Engineer: We start with an antibody Fv against a DUF3106 domain-containing protein from Alteromonadales, with each chain numbered sequentially.

Target: MKIRFAFLSLFIVVRGAVAASELGPPEGVSEEDWKAYLNLKKDRKAMLKKRFENELRIAPPLPPWKKHPDHQSGSMFWRMGVGEEYLTDYFSVYLKYASDDELKAYKLKYPAPRGWQDWYKEN

Starting design: VH: QVQLKQSGPGLVQPGGSLSITCTVSGFSLIFFNMHWVRQSPGKGLEWLGVIRDEDLAFYNTPFTSRLSINKDNSKSQVFFKMNSLQSNDTAIYYCARSTFLYRYDLAYWGQGTLVTVSA VL: DIQMTQSPVILSVSPGERVSFSCRASQSVDDYLHWYQQRTNGSPRLLIKYATTLDSGIPSRFSGSGSGTDFTLSINSVESEDIADYYCQQNAGPPPTFGAGTKLELK

In silico complex, binder last:
């Protein structure tokens, strides 16, 4: 199971659907449902950016291999519940919004073990 | 306006199969995961599985061999099928949706489907 | 699986009293703990998410506290509509699991 796919299920699948349908709701989706979804996405994006500024920049999250060391990259833990949430709402958010200097220091402090190195390359 | 409506109650013979349809409104299945939970006198509330927005399903380990969850996004329907029912599968079966895509804080629940497996 | 233990099994209180429900996890669940109310013949209703956050539309008399392994749901002034069963649920580790519940009844 790909960690990138779990990230895709929240950010990239959503981005792909929104990007592909910037002209209107996808087939089979009501206007009301689409409008509600776009409002939820907007509110969530704003909340995650605030989480970075108010929390994660000040106290960077432990990377997945430190936060949950007993769960290997690609295990079902990272596709279910708390594991997926940690990747999408904490780890990915830090990697997305941190400055180049902050990321350089973070990667030096937390070298990626085998199975996690692609996360550092795809940011 | 989020609503989850389940098909009606079932009476199942031992060894038989159970099918429940959860019809949703107020949101699209292509953007949300749908969970199944049952409630029985013996085991209380028990998470059974999830069908994800990308059509991938995951099941609680005891049910992997006999549970199948599918959906039809265009009909706003989620389909729950379980085989080889026994008397301890008598329960109320619920479909549920979290507050957001990947979370497990189940904010929206169907009305429940009572399933009785006659011994 | 992470076991969730709720106590007591039954709480009997008078209207207007403060009541607290206990939930304990067999290992740390951090704050990945949710509380549900279920009235007779009703579906579960999300009350508290992530140990302390009220869900939308939940009355402010409800509150949650705790982290790690010990969690508390409180009602600061019980009303007759609060007669129900109360469940905790974790999602720190798969599968998500629920406690056996605490029944609230009025004297």
């Amino acid at each position: 199971m790909k960690i990138r796919f779990a990230f895709l299920s929240l950010f990239i699948v959503v981005r792909g659907a929104v990007a592909a349908s910037e002209l209107g709701p996808p087939e089979g989706v009501s206007e009301e449902d689409w409008k509600a979804y776009l409002n939820l996405k907007k509110d969530r994006k704003a909340m995650l950016k605030k989480r970075f500024e108010n929390e994660l920049r000040i106290a960077p999250p432990l990377p997945p291999w430190k936060k949950h060391p007993d769960h290997q990259s690609g295990s079902m833990f990272w596709r279910m519940g708390v594991g997926e949430e940690y990747l999408t709402d904490y780890f990915s958010v830090y990697l997305k919004y941190a400055s180049d200097d902050e990321l350089k220091a973070y990667k030096l402090k937390y070298p990626a073990p085998r199975g996690w190195q692609d996360w550092y390359k795809e940011n | 306006q989020v609503q989850l409506k389940q098909s009606g109650p079932g009476l199942v013979q031992p060894g038989g199969s159970l099918s429940i349809t959860c019809t949703v409104s107020g949101f699209s299945l292509i953007f949300f995961n749908m969970h199944w939970v049952r409630q029985s006198p013996g085991k209380g509330l028990e998470w059974l599985g999830v069908i994800r927005d990308e059509d991938l399903a995951f099941y609680n380990t005891p049910f992997t061999s006999r549970l199948s969850i599918n959906k039809d996004n265009s009909k706003s329907q989620v389909f729950f099928k379980m085989n080889s029912l026994q008397s301890n599968d008598t329960a109320i079966y619920y479909c549920a949706r979290s507050t957001f895509l990947y979370r497990y804080d189940l904010a929206y629940w169907g009305q429940g489907t009572l399933v009785t497996v006659s011994a | 699986d992470i076991q969730m233990t709720q106590s007591p099994v039954i709480l009997s209180v008078s209207p207007g009293e403060r009541v607290s429900f206990s939930c304990r996890a067999s290992q740390s669940v951090d704050d990945y703990l949710h509380w549900y109310q279920q009235r007779t013949n009703g579906s579960p209703r999300l009350l508290i998410k992530y140990a302390t956050t009220l869900d939308s539309g939940i009355p402010s008399r409800f509150s949650g506290s705790g982290s790690g392994t010990d969690f508390t749901l409180s009602i600061n002034s019980v009303e007759s509509e609060d007669i129900a069963d109360y469940y905790c649920q974790q999602n720190a580790g798969p599968p998500p699991t629920f406690g056996a519940g605490t029944k609230l009844e009025l004297k």

How does it sit?

Analyst: All structures and effects on binding here are computed, not measured. Heavy-chain F31, F32 and F100 cover the target's V29, W34, Y37, L40 and R44. Heavy-chain W47, F58 and Y104 and light-chain P94 gather around target M80. Heavy-chain R52 and E54 form salt bridges with target E84 and R79, respectively, and light-chain Y50 hydrogen-bonds to target E85.

Engineer: The first trial combines heavy-chain S28Y and Y102V with light-chain P94Y. What happens?

Analyst: The combination is expected to reduce affinity. The original residues touched target V29, E84, and F77 and M80, respectively. The variant has no reliable placement, and no single mutation can be blamed.

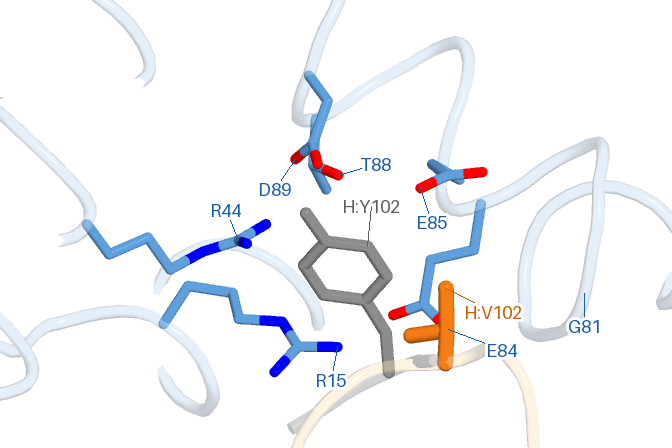
Heavy-chain Y102V near target E84, E85 and D89, with the old side chain gray, the new orange and target residues blue. These views use one predicted model apiece and draw its polar contacts as dashes; some don't hold up in repeat predictions, and the text doesn't count them.

Engineer: What about heavy-chain Y104V, in CDR-H3?

Analyst: It is expected to enhance affinity, making it the best design so far. Valine gives up tyrosine's contact with target M80, but the binder shifts. Heavy-chain Y102 gains a backbone hydrogen bond with target G81, and light-chain Y32 bonds to target E85. Removing bulk may let the neighbors settle better.

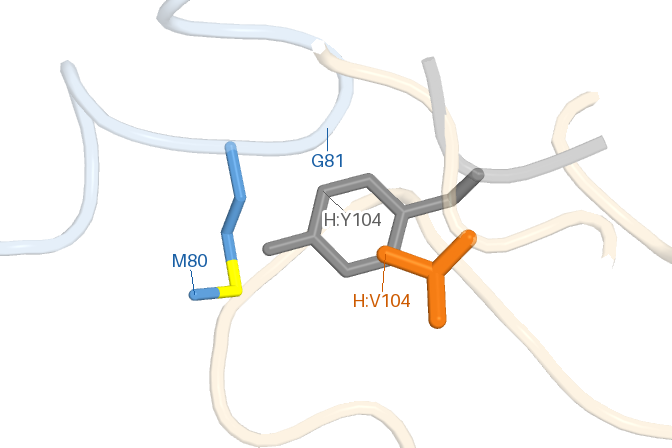
Heavy-chain Y104V with target M80 and G81.

Engineer: Keeping that, what does light-chain P96D do?

Analyst: It is expected to reduce affinity sharply. This CDR-L3 proline rested against target M80, and with aspartate the pose becomes uncertain. A charge probably suits that greasy neighbor poorly, so proline stays.

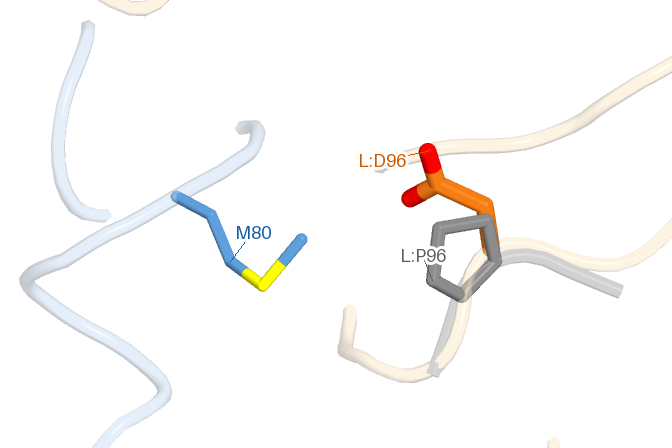
Light-chain P96D with target M80.

Engineer: And heavy-chain N33R, in CDR-H1?

Analyst: Arginine is expected to enhance affinity and joins the best design so far. Asparagine made no lasting contact, whereas the longer, positive side chain forms a salt bridge with target E84. That apparently outweighs heavy-chain I30 losing touch with target P26.

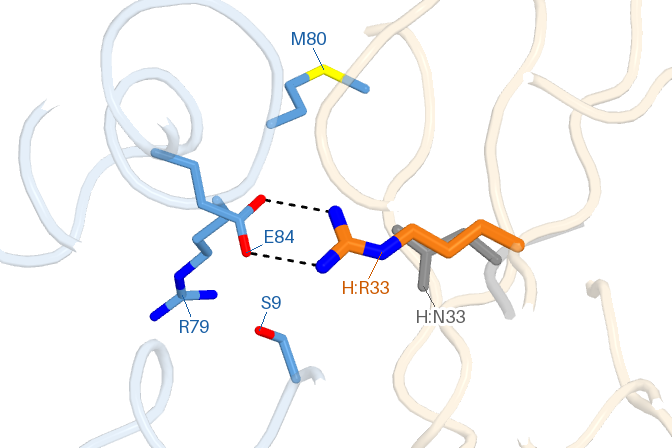
Heavy-chain N33R with target R79, M80 and E84.

Engineer: How do heavy-chain S28N and E54A fare with light-chain P96R?

Analyst: Together they are expected to reduce affinity greatly and are dropped. Heavy-chain S28 and E54 only grazed the target, while light-chain P96 met M80. No dependable pose remains. Another charge beside M80 is a plausible cause, but this trial cannot isolate it.

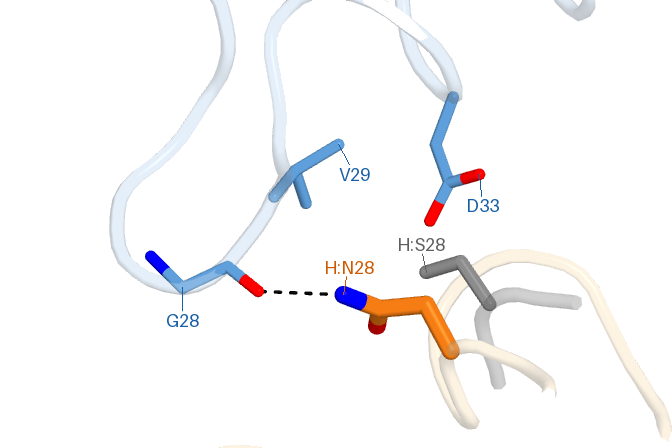
Heavy-chain S28N with target G28, V29 and D33.

Engineer: What comes of heavy-chain F58W, in CDR-H2?

Analyst: The larger ring is expected to reduce affinity, so phenylalanine stays. Both lie against target M76 and R79, and the contacts don't explain the difference.

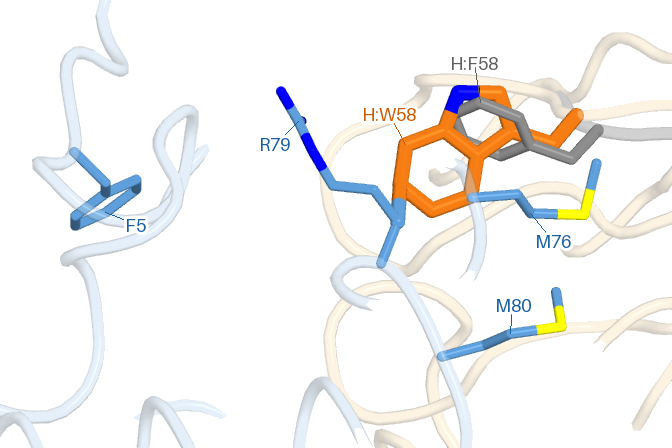
Heavy-chain F58W with target M76, R79 and M80.

Engineer: Suppose we combine heavy-chain F31L with light-chain Y32R and A92Y.

Analyst: This set is expected to enhance affinity, and all three enter the best design so far. Heavy-chain L31 trades target V29 and W34 for A36, keeping Y37. Light-chain R32 replaces tyrosine's hydrogen bond to target E85 with a salt bridge and leaves V82. Light-chain Y92 covers that valine and bonds to its backbone, where alanine only brushed it.

The binder also shifts, bringing heavy-chain S28, S74 and L101 to target D33, G28 and R44, respectively. Charge pairing and nonpolar packing may both help, but the credit belongs to the group.

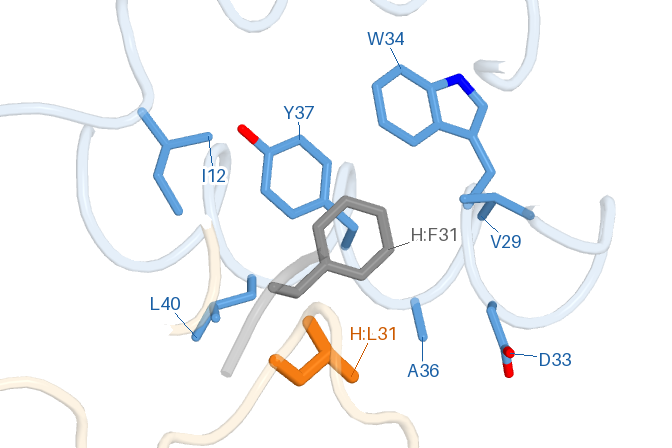
Heavy-chain F31L with target V29, W34, A36 and Y37.

Engineer: What does light-chain P96F bring?

Analyst: It is expected to leave affinity about the same, so proline remains. Phenylalanine keeps target M80 and adds G81, and heavy-chain F58 reaches M80 too. However, heavy-chain R52 now approaches the like-charged target R79. Light-chain position 96 seems to tolerate bulk better than charge.

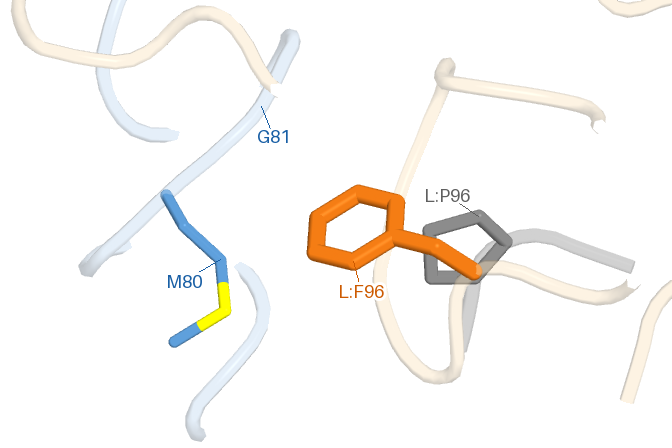
Light-chain P96F with target M80 and G81.

Engineer: How about heavy-chain Y102R?

Analyst: That mutation is expected to reduce affinity and is not kept. Tyrosine lay across target M80, E84, E85 and D89, hydrogen-bonding to D89 and the G81 backbone. Arginine keeps E84, pairs with D89 and bonds to T88, but loses the rest and nears the positive target R44. Heavy-chain F100 and L101 also lose R44. A salt bridge apparently cannot replace the ring's broad fit.

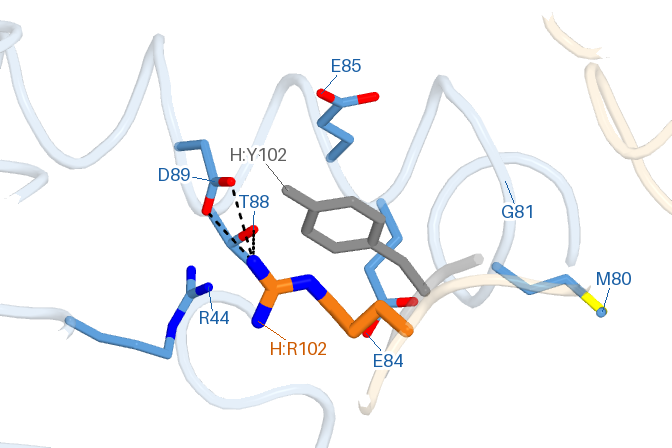
Heavy-chain Y102R with target R44, E84, T88 and D89.

Engineer: And heavy-chain R52W?

Analyst: Little change in affinity is expected, and arginine stays. Its bonds to target E84 and the R79 backbone give way to tryptophan lying against both residues. The binder shifts, gaining contact with target T88 while heavy-chain L31, F58 and S74 each lose a partner. The new packing may offset the lost bonds.

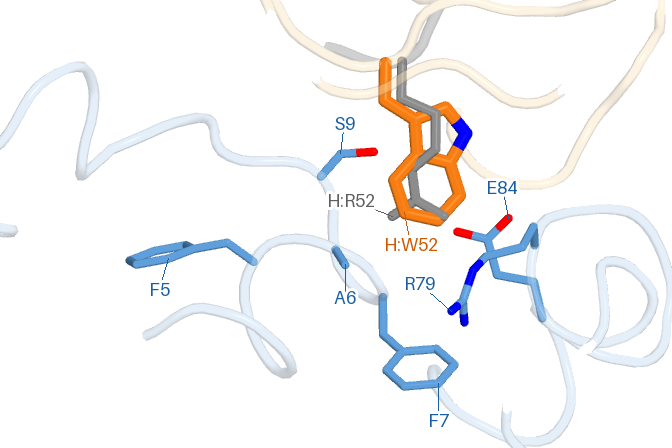
Heavy-chain R52W with target R79 and E84, the old binder laid onto the new pose.

Engineer: What follows from heavy-chain R33L, D53E and V104I?

Analyst: They are expected to reduce affinity, so none is kept. L33 loses the salt bridge to target E84. E53, unlike the unengaged aspartate, pairs with target R4, and I104 meets target M80 more fully as the pose moves. Losing the bridge fits the earlier gain from N33R, though the effects cannot be separated.

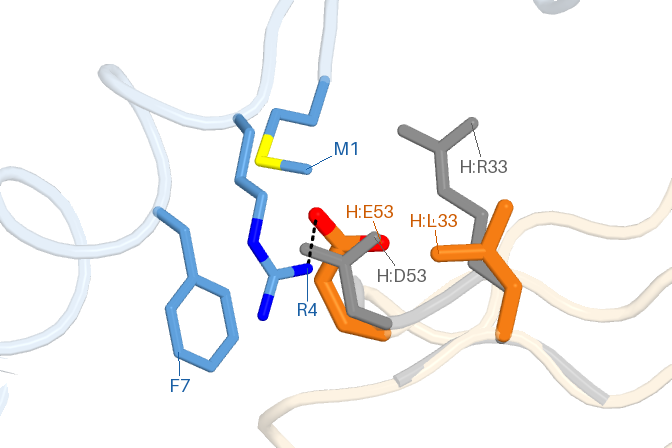
Heavy-chain D53E and R33L with target M1, R4 and F7, the old binder laid onto the new pose.

Engineer: What happens with heavy-chain Y102G?

Analyst: Glycine is expected to reduce affinity, and tyrosine stays. Its broad contact shrinks to a light touch on target M80 and E84, and the shifted binder loses the hydrogen bond between heavy-chain S28 and target D33. The ring probably helps anchor the whole pose.

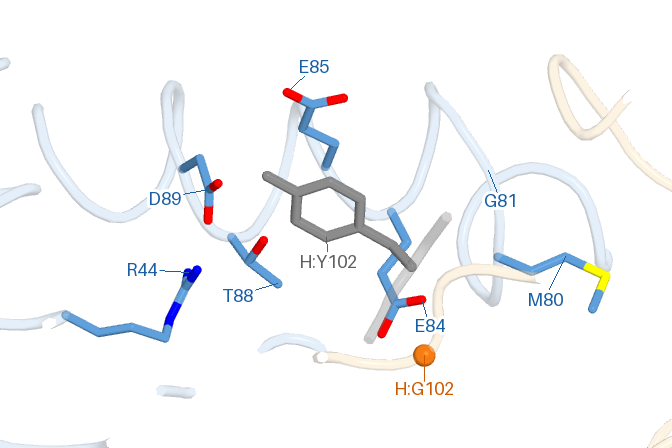
Heavy-chain Y102G with target M80, G81, E84, E85 and D89.

Engineer: And heavy-chain Y59V?

Analyst: Affinity is expected to hold about steady, and the mutation is not adopted. Either side chain only skims target M76, so little seems to depend on it.

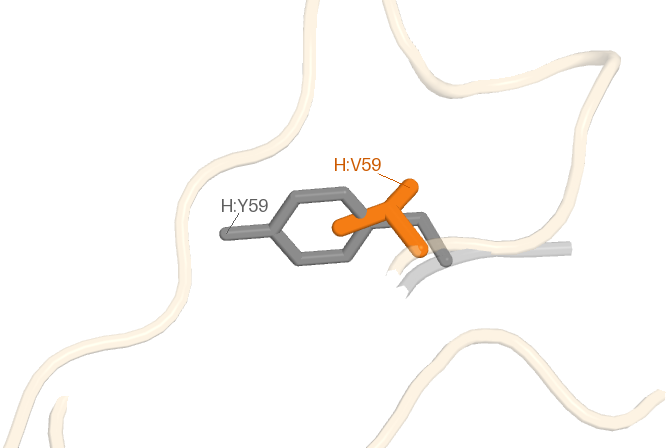
Heavy-chain Y59V, with no target residue close enough to be drawn.

Engineer: What about heavy-chain E54A alone?

Analyst: No appreciable change in affinity is expected, so glutamate remains. Its starting salt bridge is already gone, and neither residue holds a steady contact. That suggests it was not the main problem in the earlier trial with light-chain P96R.

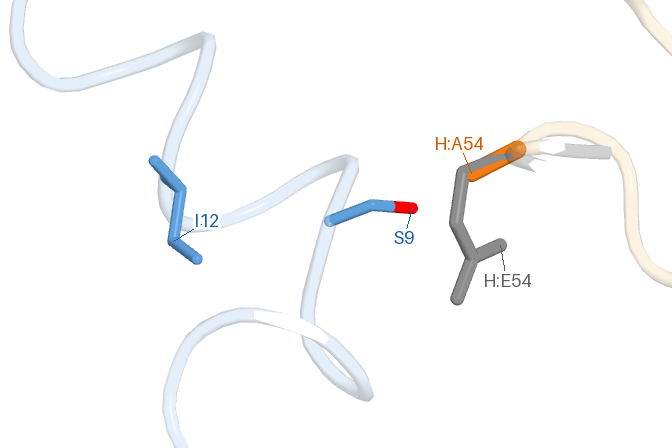
Heavy-chain E54A with target S9 and I12.

Engineer: How do heavy-chain L31F, R52L and Y102P do together?

Analyst: The trio is expected to reduce affinity and is discarded. In a shifted pose, F31 leaves target A36 and Y37 for P26, L52 touches target R79 without arginine's bonds, and P102 loses tyrosine's contacts. New salt bridges from heavy-chain E54 and R103 to target R79 and E84 apparently don't compensate. Losing Y102 is a likely contributor, though not isolated here.

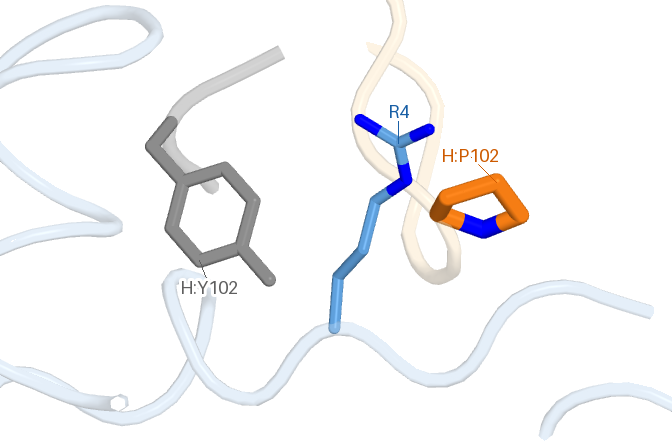
Heavy-chain Y102P with target R4, the old binder laid onto the new pose.

Engineer: Which design comes out best overall?

Analyst: The one carrying heavy-chain F31L, N33R and Y104V with light-chain Y32R and A92Y. Its modelled interface is confident, and it is expected to enhance affinity greatly over the start.

Final design: VH: QVQLKQSGPGLVQPGGSLSITCTVSGFSLILFRMHWVRQSPGKGLEWLGVIRDEDLAFYNTPFTSRLSINKDNSKSQVFFKMNSLQSNDTAIYYCARSTFLYRVDLAYWGQGTLVTVSA VL: DIQMTQSPVILSVSPGERVSFSCRASQSVDDRLHWYQQRTNGSPRLLIKYATTLDSGIPSRFSGSGSGTDFTLSINSVESEDIADYYCQQNYGPPPTFGAGTKLELK

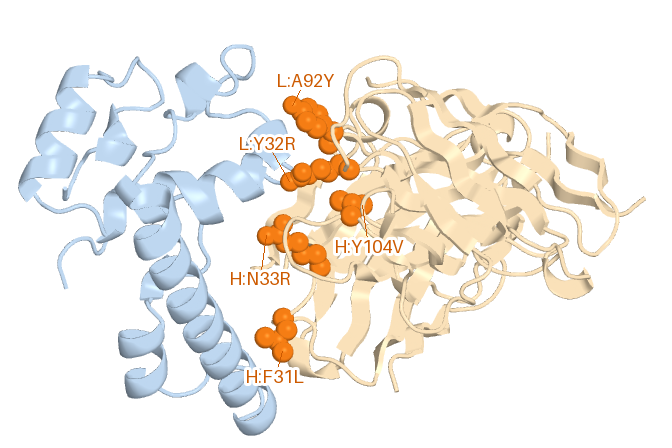
The final complex, with the target pale blue, the binder pale orange and side chains that differ from the start as orange spheres.

Engineer: So what does this target want from a binder?

Analyst: The predictions favor tyrosine at heavy-chain 102, spanning target M80 to D89, and arginine at heavy-chain 33 facing E84. They favor nonpolar cover for target M76, F77 and M80 from heavy-chain W47 and F58 and light-chain P94 and P96, with valine over tyrosine at heavy-chain 104.

Light-chain R32 at target E85, light-chain Y92 at V82 and heavy-chain L31 at A36 and Y37 are favored as a set. Heavy-chain I30 covers the neighboring patch around target W34, and F100 and L101 lie against target R44. Heavy-chain 52 accepts arginine or tryptophan, while 54 and 59 seem to matter little.

The predictions argue against charge at light-chain 96, tryptophan at heavy-chain 58, and giving up heavy-chain Y102, even for a new salt bridge.